A nanobody against a Stage 0 sporulation protein A homolog

This site asked a binder to cover a patch of aromatic and aliphatic side chains while accommodating the charges of both signs scattered around it. The target was a Stage 0 sporulation protein A homolog from Eubacteriales, possibly a single domain of it. Every structure and binding verdict here was predicted by computation, and none was measured.

Target sequence: MGLHIGICEDDLIHIKILKNHIEEVIKSKNLPFEIYEFKSGEELIKNYPKYLDILFLDIQMEGLTGMDTARRIREFDNNVEILFTTSLNEYVYEGYEVRAYRYLLKPLTYEVIERHLNECILNILEKSKNFLIINNKNKLIKIMLDDVLYMETEGRELVIHKITDVYKVKMSMRKLEKLLQGKKFFRCHNSFMVNLDKIECIDKNIVYINKDQIPVSKHRIQSLKKELTNILGAIIC

Starting nanobody: QVQLVESGGGLVQAEGSLRLSCLVSGDTFSRAWLGWYRQAPGKQREFVARITGSGSTRYADSVRGRFTISKDNSKKTLYLQMGSLQPEDTAVYYCRLIGSSSYWGQGTQVTVSS

In silico complex, binder last:
């Protein structure tokens, strides 16, 4: 599997410099990769690659700005890691709105690109290990954790709720909790495990995920709120 | 204190029908997840069906198509309509409420004769 890296910048000299830095960093890691170049936000949106892992996006472009471009991307791609590039530092706060990975001030030296790209690649590699393999009706199924909404108990089985599908697996909630230790999941009830990234709001002892209202046990509600605050700077409804 | 009281159990012939009810005291009924479980003699308690606060249902494979879970929020009552009953459905049936605290009923006996 190779890395798919985009550069969106209206200055062709800056594109070439950045491309050279990226290639030098990735060649040192012996990873397959492809680089896609775009001269405007409009061009990037129109010709958006099927696979894109990392995007270097200049904020200051004529026409569609980098920030507006990122907002449009997030309407259909919530996974790409966006590194904004700019000569202006006043846009740092807006980067959180679109879940930017980094906000890089020009000039983009090799050392700056090396450090941030290495960290981004490591994060992507750790993220790609975020799956479960389950045995469902004599088939092994790989379930990406980012696609999971929550799990519920059903007797001695667990029901894994994804956005469009559900899967049953013979496994205890205790075993699942150990397997997901260190991931963004929280056992909010003896009967429920929720994906912290999928919580829409909490109202008293109820977590809202998609269209479901999931109970939180009395003794776990404060721990849940602490975990959300640590991870997301929680928005409580 | 929340209490759950099941009723509607009894003796019925194979292929017959029964309707179980579970009256819930307390004010957590409408948003809680509610379910039916059963325990046959010498066996472990097993899942039968559950209904969420929003009305979404799930059933054990052994009862799908034969049993229907439903609820009446105004009466604070959970129901299990059991059809096409077989002797293997013989068990004590328990109502369960899953909320911030979780509760079990005392159970009601269902016996299906051949």
């Amino acid at each position: 599997m190779g890395l798919h890296i985009g550069i969106c910048e209206d200055d062709l000299i800056h594109i070439k410099i950045l491309k050279n830095h990226i290639e030098e960093v990735i060649k040192s890691k012996n990873l397959p990769f492809e680089i896609y170049e775009f001269k405007s936000g409009e061009e990037l949106i129109k010709n958006y690659p099927k696979y894109l892992d990392i995007l270097f996006l200049d904020i200051q472009m004529e026409g569609l700005t980098g920030m507006d471009t990122a907002r449009r991307i997030r309407e259909f791609d919530n996974n790409v890691e966006i590194l904004f590039t700019t000569s202006l530092n006043e846009y740092v706060y807006e980067g959180y709105e679109v879940r930017a990975y980094r906000y890089l001030l020009k000039p983009l030296t090799y050392e700056v690109i090396e450090r941030h790209l290495n960290e981004c690649i490591l994060n992507i590699l750790e993220k790609s290990k975020n799956f479960l393999i389950i045995n469902n009706k004599n088939k092994l199924i790989k379930i990406m954790l980012d696609d999971v909404l929550y799990m519920e108990t059903e007797g001695r089985e667990l029901v894994i709720h994804k956005i469009t599908d559900v899967y049953k697996v013979k496994m205890s909630m205790r075993k699942l909790e150990k397997l997901l230790q260190g991931k963004k999941f929280f056992r909010c009830h003896n009967s429920f495990m929720v994906n912290l990234d999928k919580i829409e709001c909490i109202d008293k002892n109820i977590v809202y995920i998609n269209k479901d209202q999931i109970p939180v046990s009395k003794h776990r509600i404060q721990s849940l709120k602490k975990e959300l605050t640590n991870i997301l700077g929680a928005i409580i409804c | 204190q929340v209490q759950l009281v099941e009723s509607g159990g009894g003796l019925v012939q194979a292929e017959g029908s029964l309707r179980l009810s579970c009256l819930v005291s307390g004010d957590t009924f409408s948003r809680a997840w509610l379910g039916w479980y059963r325990q046959a003699p010498g066996k472990q308690r097993e899942f039968v069906a559950r209904i969420t606060g929003s009305g979404s249902t799930r059933y054990a494979d052994s009862v799908r198509g034969r049993f229907t879970i439903s609820k009446d929020n105004s009466k604070k009552t959970l129901y299990l309509q059991m059809g096409s009953l077989q002797p293997e459905d013989t068990a004590v049936y328990y109502c369960r409420l899953i909320g911030s605290s979780s509760y079990w009923g005392q159970g009601t006996q269902v016996t299906v004769s051949s």

Numbering ran sequentially along each chain, without an antibody scheme. In the starting model, the binder's CDR1 residue Trp33 lay against the target's Tyr150, Glu152, Phe192 and Pro215. CDR2 faced target Glu152 and Glu154, and CDR3 ran past target His189 and Lys218. Each round was compared with the parent, the best design up to that point.

Round 1 changed the binder's Ser101 to Ile in CDR3, where the serine had grazed target Lys218. Predicted affinity decreased sharply. The variant had no reliable docked structure, but a branched, greasy side chain was probably a poor neighbor for the charged lysine.

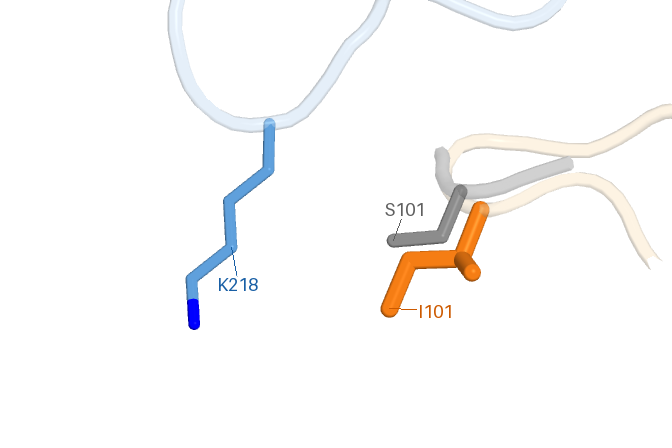
Ser101 to Ile beside target Lys218, with the old side chain gray, the new one orange and target residues blue. These views use one predicted model apiece and draw its polar contacts as dashes; the discussion ignores those that don't recur across predictions.

Round 2 paired Tyr59 to Val in CDR2 with Gly99 to Ala in CDR3. The tyrosine had brushed target Glu154, and the glycine's backbone had hydrogen-bonded to target His189. The pair came out level in the prediction and was dropped. Val59 made no lasting contact, while Ala99 kept the hydrogen bond, suggesting room for a small side chain there.

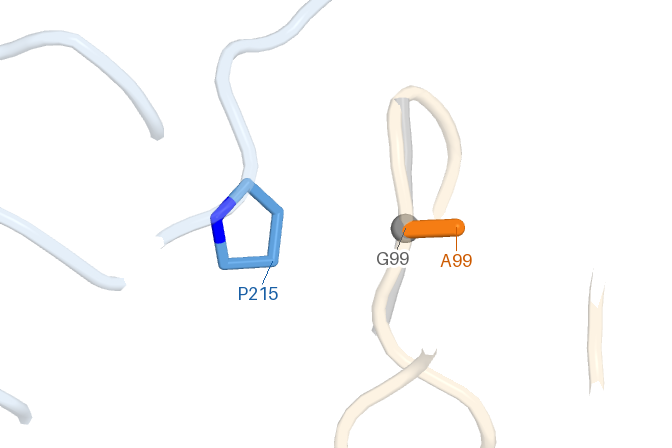
Gly99 to Ala, with target Pro215.

Round 3 took Ser100 to Met. This CDR3 serine had rested against target Asn205 and Lys218, sharing a backbone-to-backbone hydrogen bond with the lysine. The variant was predicted to bind far more weakly, and its placement became uncertain. Methionine may have been too long for a spot where the backbones came so close.

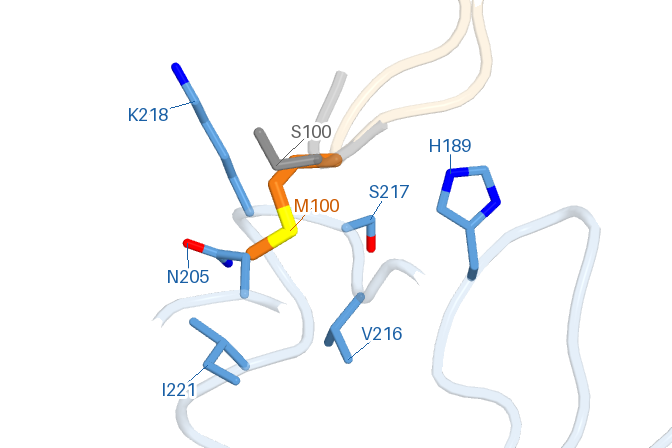
Ser100 to Met overlaid on the parent's pose, among target His189, Asn205, Val216, Ser217, Lys218 and Ile221.

Round 4 changed Tyr59 to Gly, removing the ring that had skimmed target Glu154. Predicted affinity was essentially unchanged, and the parent stayed. Gly59 had no persistent target contact, so the ring had apparently contributed little.

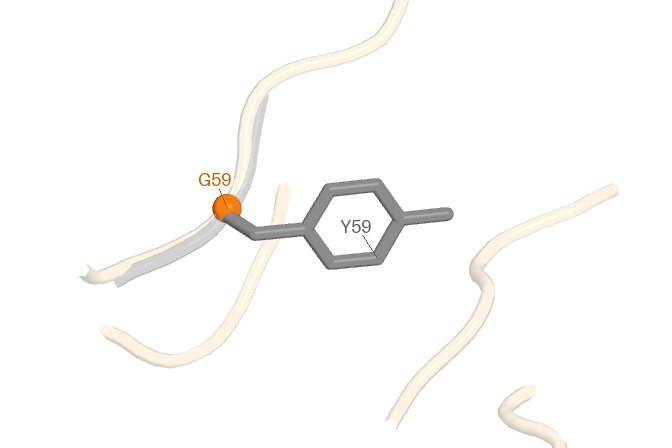
Tyr59 to Gly, with no target residue near enough to draw.

Round 5 tried Ser100 to Val, again beside target Asn205 and Lys218. This was computed to be strongly unfavorable, and no convincing complex emerged. Since valine is much shorter than methionine, length alone seemed an insufficient explanation. The site may have needed serine's polarity as well as its compactness.

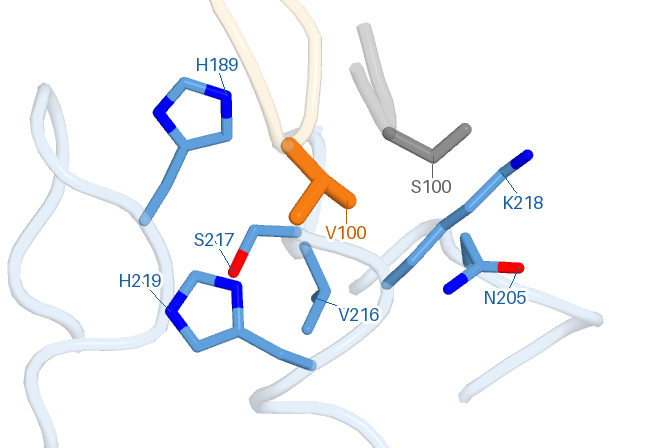
Ser100 to Val overlaid on the parent's pose, near target His189, Asn205 and Val216 through His219.

Round 6 combined Arg31 to Tyr in CDR1 with Tyr59 to Phe. The arginine had leaned on target Ile206 and hydrogen-bonded to target Tyr208, while Tyr59 had only brushed Glu154. The variant was predicted to bind about as tightly as the parent and was set aside. Tyr31 retained the Ile206 contact without the hydrogen bond, which therefore looked dispensable. Phe59 made no stable contact.

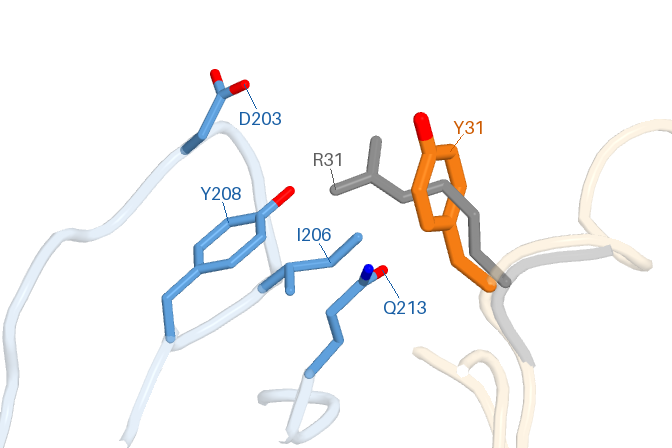
Arg31 to Tyr, with target Asp203, Ile206, Tyr208 and Gln213.

Round 7 changed Ser101 to Asp, at the position lightly touching target Lys218. Predicted affinity increased, and this design became the parent. Asp101 settled against the lysine and formed a salt bridge with it. Read alongside the isoleucine result, this suggested that the position rewarded a complementary charge rather than hydrophobic bulk.

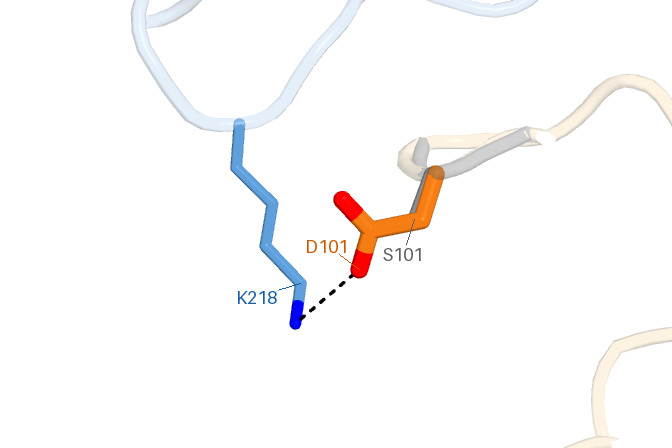
Ser101 to Asp, with target Lys218.

Round 8 made two CDR3 changes, Gly99 to Arg and Ser102 to Tyr. The glycine had held its backbone hydrogen bond to target His189, which the serine had just reached. The pair came out behind in the prediction. Arg99 kept that bond, and Tyr102 lay against target His189, Asn190 and Ser191, hydrogen-bonding to the last. Other contacts shifted too. Binder Ile98 left His189, Ser100 left Asn205, and Arg31 lost a salt bridge to target Asp203 seen in the parent, although Arg31 and Ser100 found new hydrogen bonds. The added bulk may have displaced the loop, but neither change could be blamed alone.

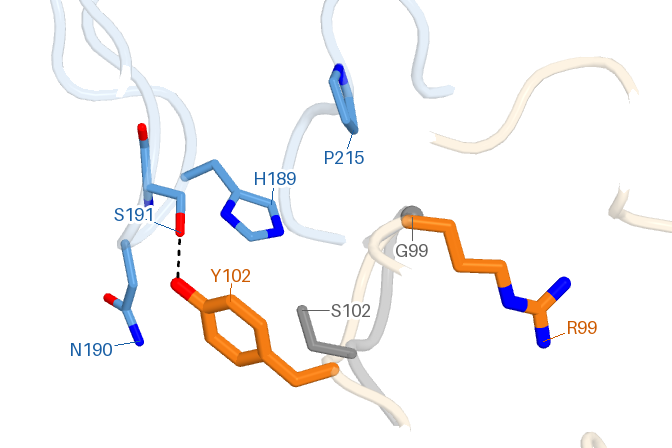
Ser102 to Tyr and Gly99 to Arg, with target His189, Asn190, Ser191 and Pro215.

Round 9 changed Arg50 to Tyr in CDR2, where the arginine had formed a salt bridge with target Glu152. Predicted affinity fell steeply, and the nanobody could not be placed with confidence. A neutral ring probably left that acidic patch without an important partner.

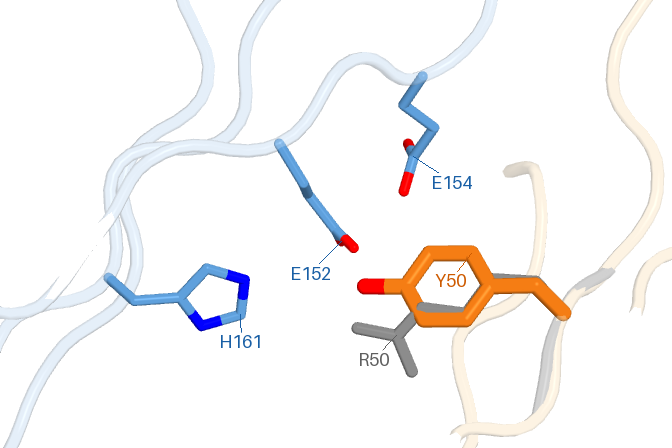
Arg50 to Tyr overlaid on the parent's pose, with target Glu152, Glu154 and His161.

Round 10 joined Arg31 to Asp with Ser100 to Gly. The arginine had contacted target Asp203 and Ile206, and the serine target Asn205 and Lys218. Together they were computed to be highly unfavorable, yielding no dependable structure. Asp31 might have repelled Asp203, or glycine might have loosened CDR3, and this round could not separate the two.

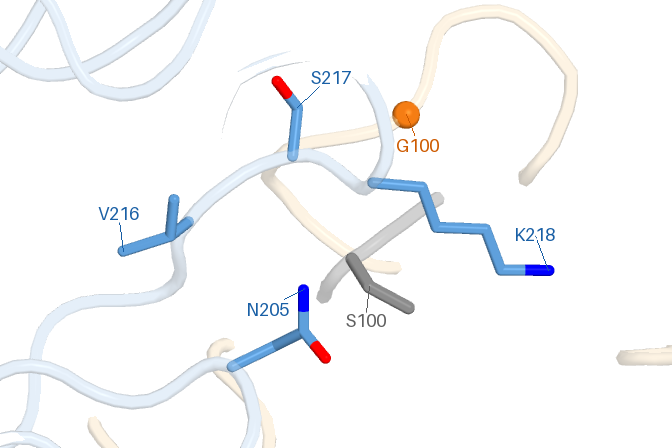
Ser100 to Gly overlaid on the parent's pose, with target Asn205, Val216, Ser217 and Lys218.

Round 11 brought Arg58 to Phe in CDR2 and Ser102 to Glu. The arginine had made salt bridges with target Glu152 and Glu154 and rested on Val159, though close to the like charge of Lys168. The serine had grazed target His189. The variant came out far behind in the prediction, with no settled binding mode. Lost charge pairing was a plausible cause, but Glu102 could also have contributed.

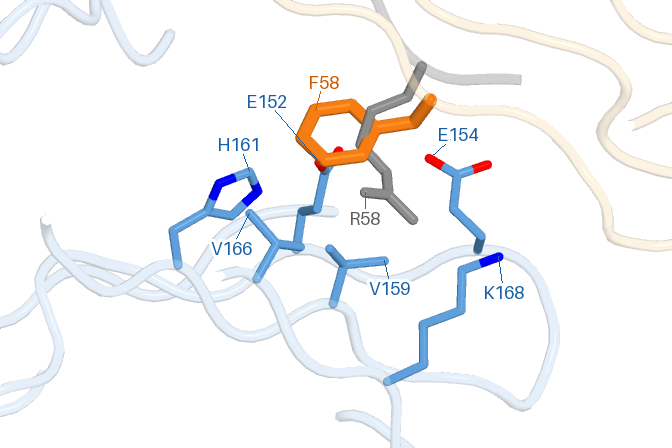
Arg58 to Phe, with target Glu152, Glu154, Val159, His161, Val166 and Lys168.

Round 12 changed Gly99 to Asp, at the backbone hydrogen bond to target His189. The variant was predicted to bind more tightly and became the parent, now carrying Asp99 and Asp101. The bond persisted, and binder Arg96 gained one to target Ser191. However, Arg31 lost its salt bridge, Ser100 its backbone bond to Lys218, and Asp101 its packing against that lysine. These contacts did not clearly explain the gain.

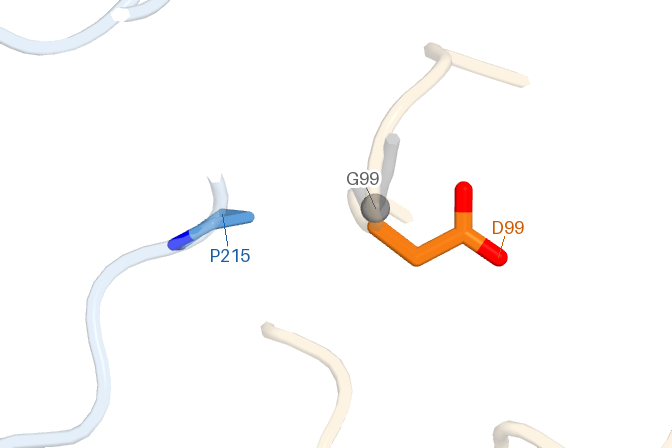
Gly99 to Asp, with target Pro215.

Round 13 changed Gly53 to Pro and Ser54 to Arg in CDR2. The glycine had made no consistent contact, and the serine had only skirted target Lys211 and Asp212. The pair came out ahead in the prediction and was carried forward. Pro53 sat against target Gln213, while Arg54 lay along Lys211 and formed a salt bridge with Asp212. Binder Arg58 gave up its bridge to Glu152. The new charge pair and a stiffer loop may both have helped, though neither change was tested alone.

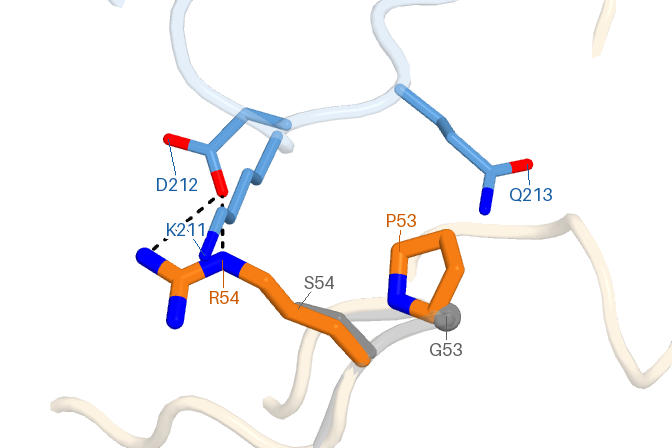
Ser54 to Arg and Gly53 to Pro, with target Lys211, Asp212 and Gln213.

Round 14 changed Asp99 to Pro, where the backbone still bonded to target His189. Predicted affinity decreased greatly, and no trustworthy complex was obtained. Glycine, alanine, arginine and aspartate had all preserved that bond. Proline, with its constrained ring and no amide hydrogen, probably could not.

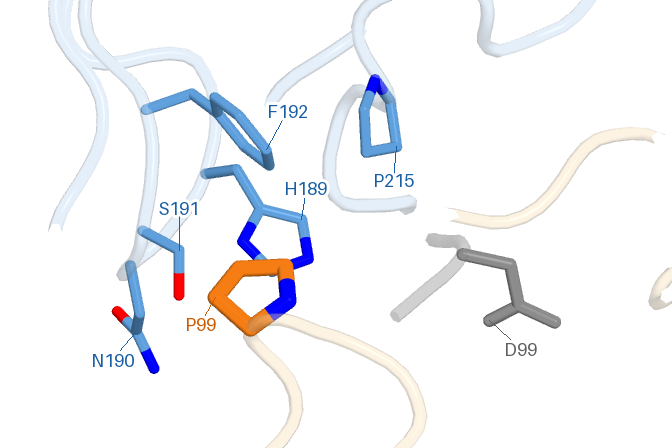
Asp99 to Pro overlaid on the parent's pose, with target His189, Asn190, Ser191, Phe192 and Pro215.

The best design was that of round 13, carrying Gly53 to Pro, Ser54 to Arg, Gly99 to Asp and Ser101 to Asp. It came out far ahead of the start in the prediction, with a confidently modelled interface, although the Asp101 salt bridge no longer appeared among its contacts.

Final nanobody: QVQLVESGGGLVQAEGSLRLSCLVSGDTFSRAWLGWYRQAPGKQREFVARITPRGSTRYADSVRGRFTISKDNSKKTLYLQMGSLQPEDTAVYYCRLIDSDSYWGQGTQVTVSS

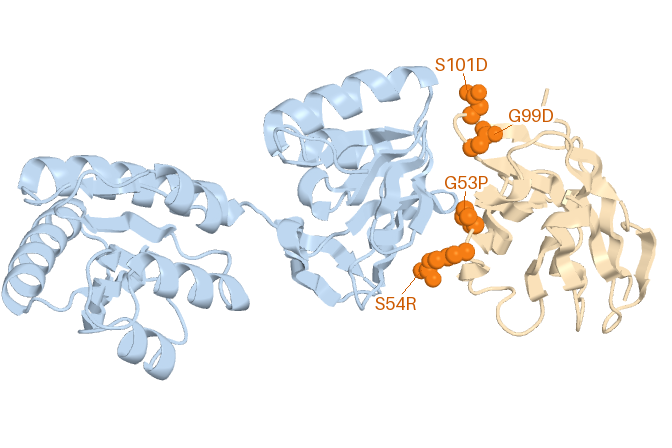
The whole final complex, with the target pale blue, the binder pale orange and the changed side chains as orange spheres.

Overall, the predictions favored a binder that matched the target's charges around an aromatic center. Binder Trp33 covered that center and, like the framework contacts of Gln44, Phe47 and Asp61, was never varied. In CDR2 they favored Arg50 facing target Glu152 and probably Arg58 facing Glu154, with Pro53 and Arg54 together reaching target Lys211 through Gln213. In CDR3 they favored aspartate at 99 with its backbone bonded to target His189, a small polar serine at 100, and aspartate at 101 near target Lys218. Position 59 seemed indifferent, and 31 tolerated tyrosine against target Ile206. The predictions argued against hydrophobic side chains at 100 or 101, proline at 99, large residues at 99 and 102 together, and aromatic replacements for the arginines at the acidic patch.